Scientist: The target is a DUF4873 domain-containing protein from Streptomycetaceae. Its site is a face of beta strands with adjoining loops, and the binder is a nanobody.

Target: MGTSSYEGPAMVLAGGLEIRVHAELTAETPRHGQTGWRGTLQAEEAGEDFESMHESHSGRLRLYDGREGAFTVTRAVQGFGRTTLRITGSGSIPF

Starting nanobody: QVQLVESGGGLVQPGRSLRLSCAASGYDLSGSDTAWYRQAPGKQRELVASISIAGRTEYADSVKGRFTISRDNGKNTVYLQMNSLKPEDTAVYYCNVDLDEYWGQGTQVTVSS

Modelled complex:
Amino acid sequence: MGTSSYEGPAMVLAGGLEIRVHAELTAETPRHGQTGWRGTLQAEEAGEDFESMHESHSGRLRLYDGREGAFTVTRAVQGFGRTTLRITGSGSIPF
Amino acid sequence: QVQLVESGGGLVQPGRSLRLSCAASGYDLSGSDTAWYRQAPGKQRELVASISIAGRTEYADSVKGRFTISRDNGKNTVYLQMNSLKPEDTAVYYCNVDLDEYWGQGTQVTVSS
């Protein structure tokens, strides 16, 4: 089975906040009939709202073309002056 | 189980090159962020280079233009090409996958006359 992916701008929707991010997403190989997805998010601009996202643990991601997927945050790491969030999809692949 | 095996370290003279490898088993690097960190004795571990899921690379200012990170998905391996090595590059270099999720054992790089 081929693997779909997405790289580009997206919007994080969490707790009434909308945060512009760069998203890099990939599908996971299906296990028992369901395809998962995962990836990373980096805020396009530094800001306290994105830094607090990892404490919320979950959100929705709206892609450039309007498709949305739900996700959970599994890890946050600082590097090169910014925070990167690792996410795992909690529902259907939006891409 | 996930295993990361670093190799390619050694003792070299200043100005020489080394290539570090991080071979993964039990985990697919093509869908992962991978990074190289280094730690010198008595210093904090520092992020040296990263390659994202999409292949975007970033480097610490101290190594820009000298180090190149790359990924070979067919071999499930990430590399760090280190050119023009300096004594201050002396450290244990660690491979990291998926933002602190998995770490290798480290490989020693020593740059000395």

How do they meet?

Colleague: Every structure and outcome here is predicted rather than measured. With each chain numbered sequentially, not by an antibody scheme, the binder's CDR2 gathers around target E24, while its acidic CDR3 faces target R38, R75 and R86.

Scientist: What do the binder mutations E58->M, D98->Y and E101->Q do?

Colleague: They are predicted to impair binding severely. CDR2's E58 normally pairs with target R82, while CDR3's D98 pairs with target R38 and R86, and its E101 with target R75. Neutral replacements cannot form these salt bridges, which may be why no reliable pose emerges.

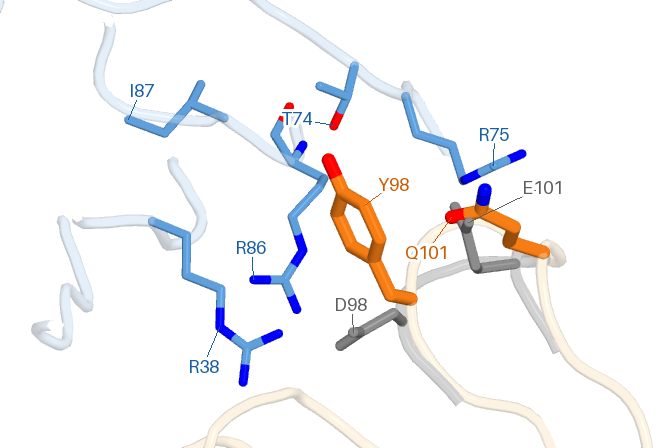
D98->Y and E101->Q are overlaid on the earlier pose near target R38, R75 and R86, with old side chains gray, new ones orange and target residues blue. Here and below, any dashes link polar atoms that lie close in one sampled model; the description keeps to bonds found in a majority of the models.

Scientist: And D28->T, in CDR1?

Colleague: Predicted binding is about the same, so the starting design remains the incumbent. Neither side chain touches the target steadily. Elsewhere, binder E101 loses its salt bridge to target R75 at no evident cost.

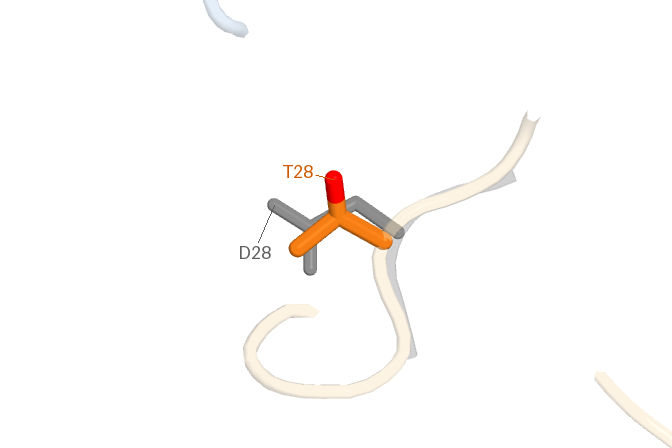
D28->T is shown with no target residue close enough to draw.

Scientist: What about E101->D?

Colleague: It is predicted to impair binding. The shorter acid keeps both the packing and the salt bridge with target R75, and binder S50 gains contact with target F80, so the contacts don't explain the decline.

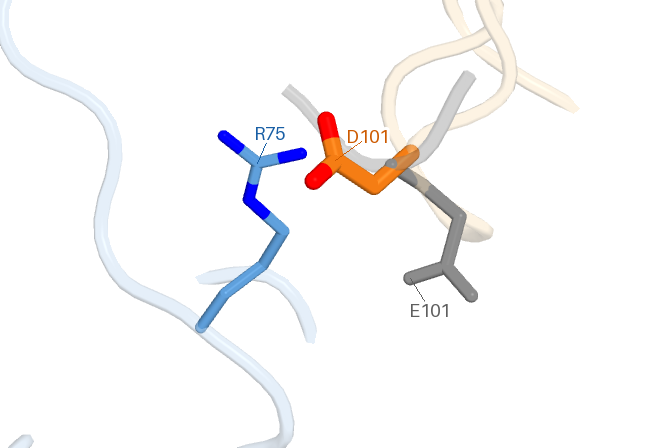
E101->D is shown beside target R75.

Scientist: Suppose G31->R, S52->A and E58->I come together.

Colleague: That design is predicted to impair binding greatly, and its placement is uncertain. In the incumbent, G31's backbone hydrogen-bonds to target R38, S52 to target E24, and E58 pairs with target R82. Removing the hydroxyl and the acid could hurt, as could adding arginine near an arginine.

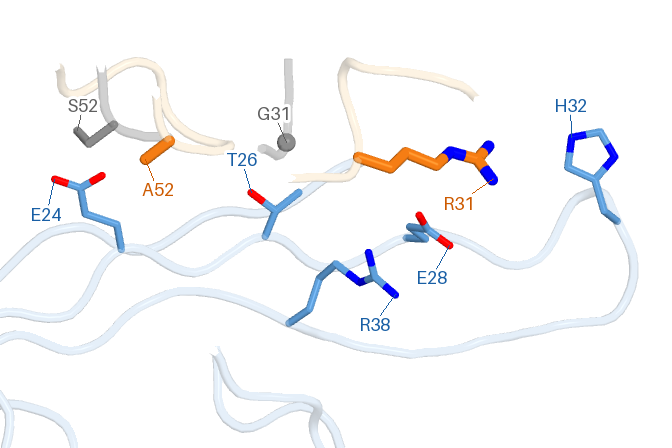
G31->R and S52->A are shown with target E24, E28 and R38.

Scientist: How do S32->G, Y59->P and L99->R fare?

Colleague: A large impairment of binding is predicted, with no dependable pose. Binder S32 and Y59 only graze the target, but L99 lies against target V77, T84 and R86. Arginine there may be repelled by the basic surface, and proline may distort the binder's backbone.

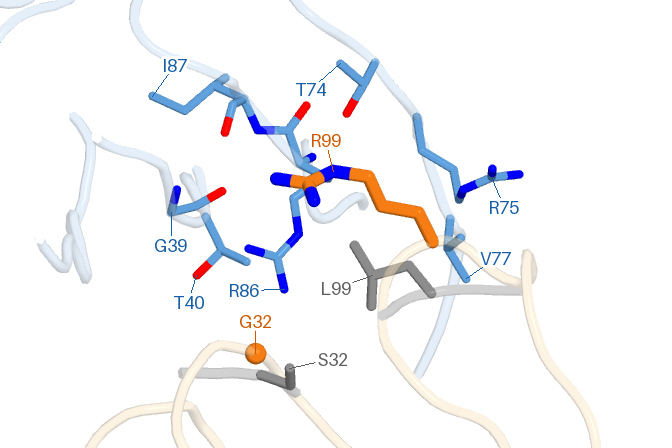
L99->R and S32->G are overlaid on the earlier pose near target R75, V77 and R86.

Scientist: And S52->R alone?

Colleague: It is predicted to impair binding sharply. Serine hydrogen-bonds to target E24, and although arginine offers that acid an opposite charge, the design finds no convincing placement. Probably there is too little room.

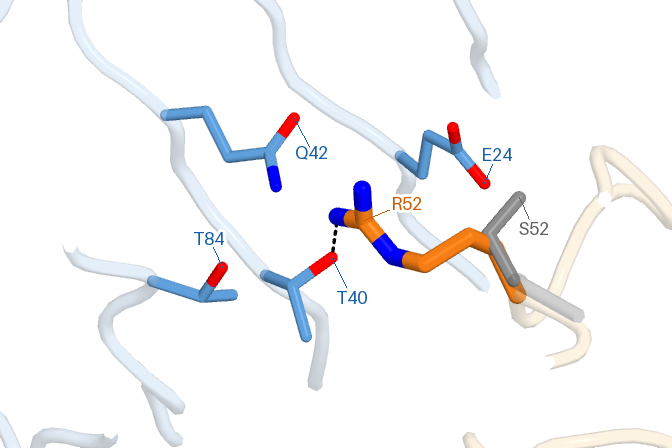
S52->R is shown with target E24, T40, Q42 and T84.

Scientist: What about its CDR2 neighbour, with I53->M?

Colleague: This is predicted to improve binding, and it becomes the incumbent. The backbone hydrogen bond to target E24 stays, while packing moves from target G39 to E24, L25 and T26. Flexible methionine may lie better along that strand, though binder E101 loses its bridge to target R75.

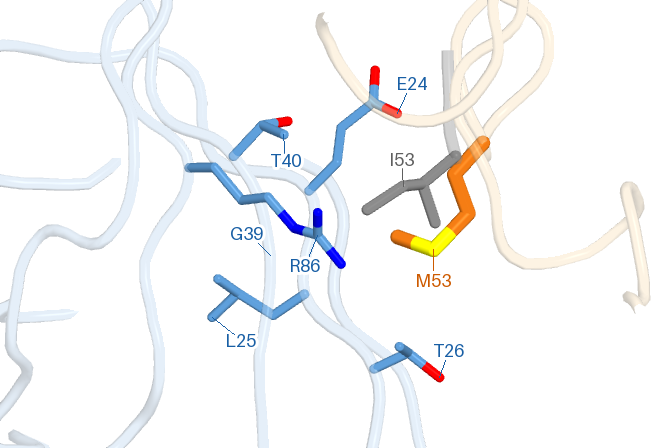
I53->M is shown with target E24, L25, T26 and G39.

Scientist: What happens on adding D28->T, G31->A and D100->G?

Colleague: Binding is predicted to improve, and all three carry forward. Binder A31 keeps the backbone bond to target R38 and adds packing against target E28. Binder T28 now brushes target E28 and P30, while position 100 in CDR3 stays marginal. Binder Y27 also meets target R31, and binder E101 regains its bridge. A closer CDR1 fit is plausible, but no single mutation can take the credit.

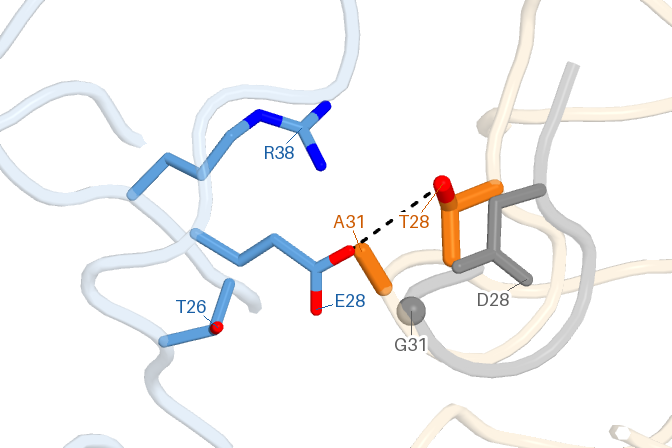
G31->A and D28->T are shown with target T26, E28 and R38.

Scientist: And E58->D, Y59->L and L99->Y?

Colleague: Together they are predicted to impair binding. The mutated positions keep their partners: binder D58 still meets target F80 and R82, L59 skims that same phenylalanine, and binder Y99 even adds target T84. However, binder M53 loses its backbone bond to target E24, which may outweigh the added packing.

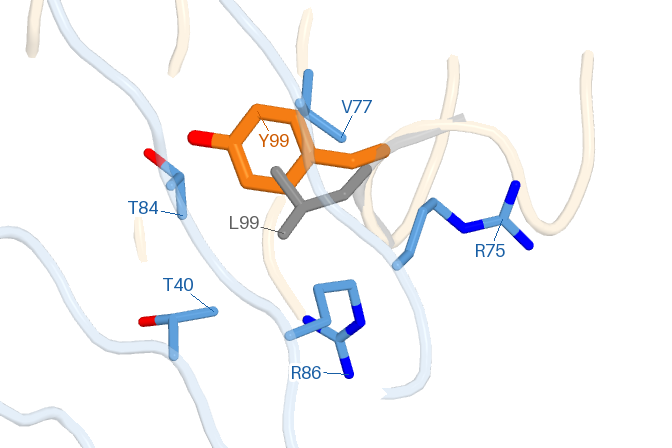
L99->Y is shown with target R75, V77, T84 and R86.

Scientist: What does S52->L do?

Colleague: It is predicted to impair binding heavily. Leucine rests against target E24 but cannot replace serine's hydrogen bond, and binder A31 and E101 lose contacts too. Taken with the arginine result, this suggests a position suited to something small and polar.

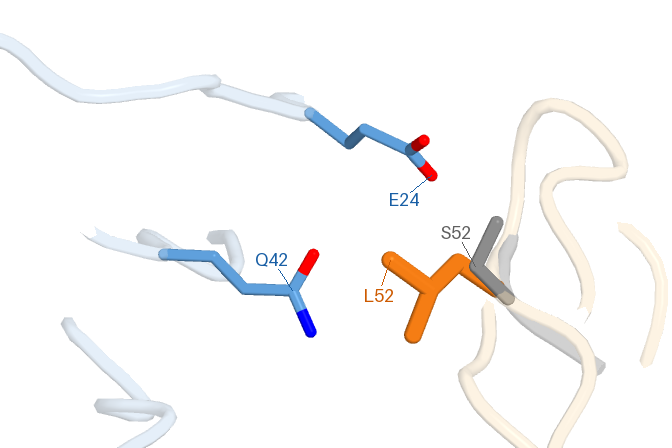
S52->L is shown beside target E24 and Q42.

Scientist: How about D33->E, M53->I and G100->Y?

Colleague: These are predicted to improve binding, giving a new incumbent. In CDR1, D33 sits close to target E24, acid beside acid, whereas E33 lightly touches target T40 and T84, perhaps easing repulsion. Binder Y100 gains packing against target V77, and the restored I53 meets target T26 and G39. CDR1 also settles against target P30, with binder S30 hydrogen-bonding to target E28. Since the mutations come together, this doesn't show that isoleucine beats methionine.

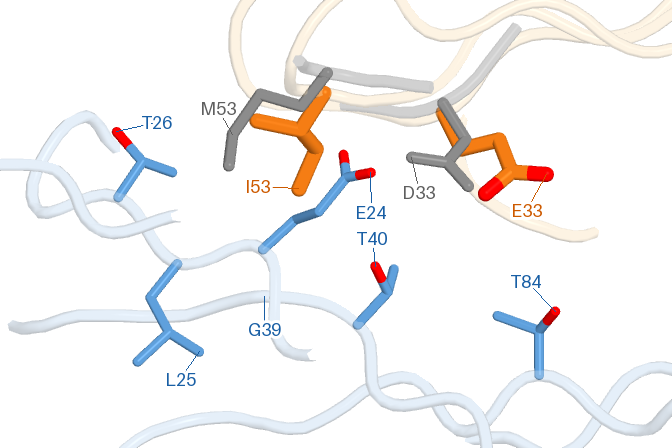
M53->I and D33->E are shown with target E24, T26, G39, T40 and T84.

Scientist: What follows from S30->A, E33->R and E101->D?

Colleague: The prediction is a large impairment of binding. Binder A30 loses the hydrogen bond to target E28, while D101 keeps its salt bridges. Binder R33 pairs with target E24 but approaches positively charged target R82. The pose shifts, and binder Y27 and T28 lose contacts with target P30 and R31. A new salt bridge apparently cannot make up for that.

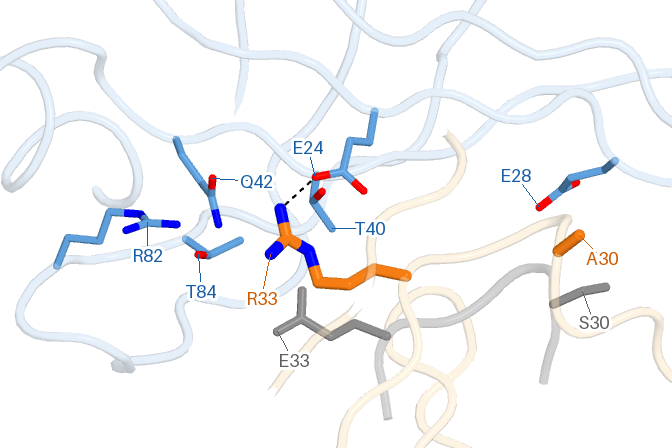
E33->R and S30->A are shown with target E24, E28 and R82.

Scientist: And I53->G?

Colleague: It is predicted to impair binding severely. Packing against target T26 and G39 disappears, along with the backbone bond to target E24, and CDR1 loses contacts with target P30 and R31. A substantial side chain here seems to position both binder loops.

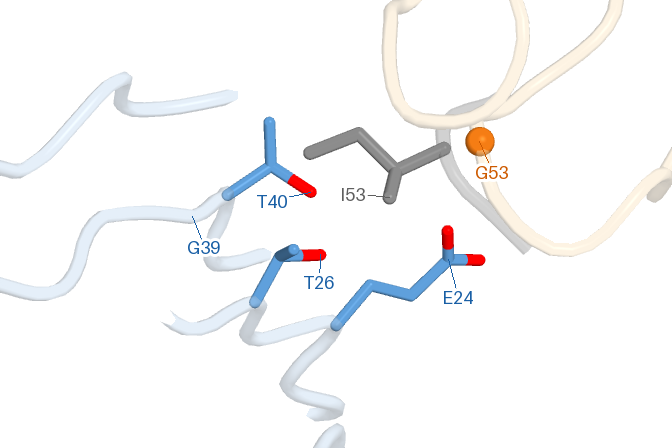
I53->G is shown with target E24, T26, G39 and T40.

Scientist: What about Y27->F, S32->E and A54->H?

Colleague: Predicted binding is greatly impaired, and no pose can be trusted. In the incumbent, Y27 leans on target P30 and R31, S32 is peripheral, and A54 fits against target E7 and E24. Histidine may crowd that spot, though the other mutations could contribute.

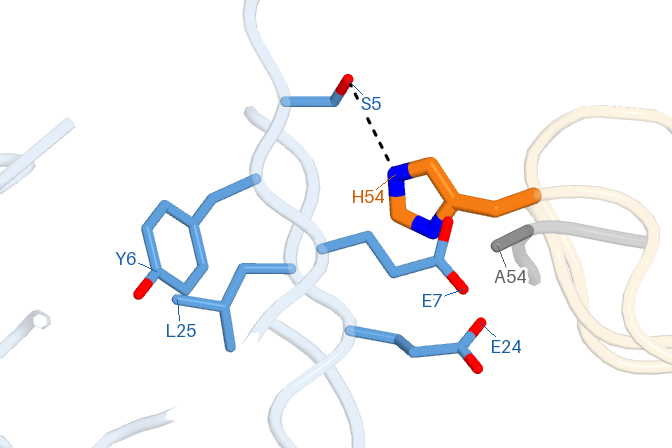
A54->H is shown with target Y6, E7 and E24.

Scientist: How does a design with S30->H, L99->W and E101->Y fare?

Colleague: That combination is predicted to impair binding strongly, leaving the placement unresolved. It replaces the serine bonded to target E28, the leucine against target V77 and R86, and the acid paired with target R75 and R86. Added bulk and lost charge are both plausible causes.

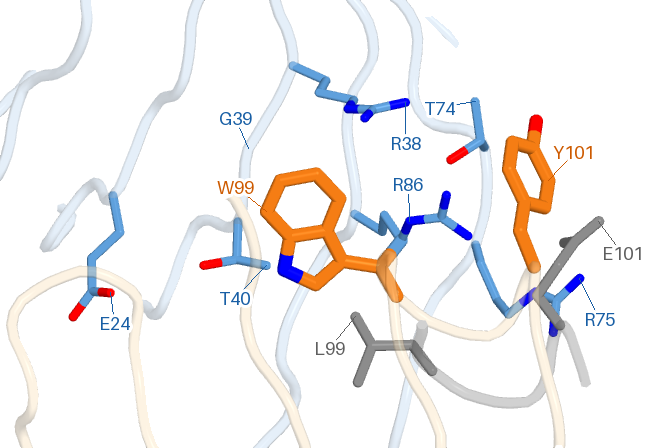
L99->W and E101->Y are shown with target R38, R75 and R86.

Scientist: And S32->V, E58->T and Y59->W?

Colleague: Predicted binding is essentially unchanged, so the incumbent stays. Binder T58 keeps contact with target F80 but gives up the bridge to target R82, and binder W59 remains marginal. Binder V32 gains packing against target P30, which may compensate, or the bridge may matter little.

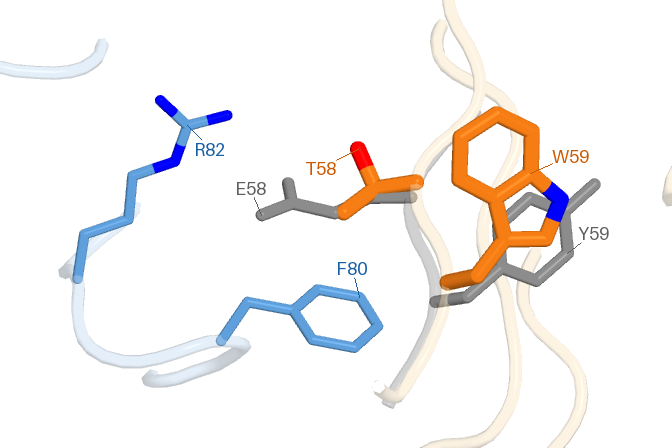
E58->T and Y59->W are shown beside target F80 and R82.

Scientist: Which design is best overall?

Colleague: The one carrying D28->T, G31->A, D33->E and D100->Y, with position 53 back at isoleucine. It is predicted to bind far better than the start, with a confidently modelled interface.

Final nanobody: QVQLVESGGGLVQPGRSLRLSCAASGYTLSASETAWYRQAPGKQRELVASISIAGRTEYADSVKGRFTISRDNGKNTVYLQMNSLKPEDTAVYYCNVDLYEYWGQGTQVTVSS

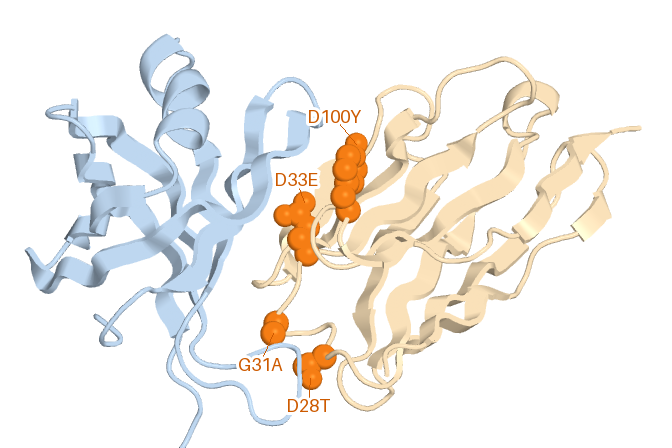
The final complex shows the target in pale blue and the binder in pale orange, with side chains that differ from the start as orange spheres.

Scientist: So what does this target want from a binder?

Colleague: The predictions favor a CDR2 fitted around target E24: a small hydrogen-bonding S52, a substantial hydrophobic residue at 53, a compact A54 and a basic R56. In CDR3, they favor acidic D98 and E101 facing the target's arginines, with L99 and Y100 covering target V77. Binder L47 and E58 rest on target F80, while CDR1's aromatic Y27 and small T28, S30 and A31 follow the target loop from E28 to R31.

Single mutations argue against bulk at binder position 52, glycine at 53 and a shorter acid at 101. Less directly, the combined mutations argue against removing several interface acids at once, placing arginine at 31 or 33, or enlarging 54 or 99.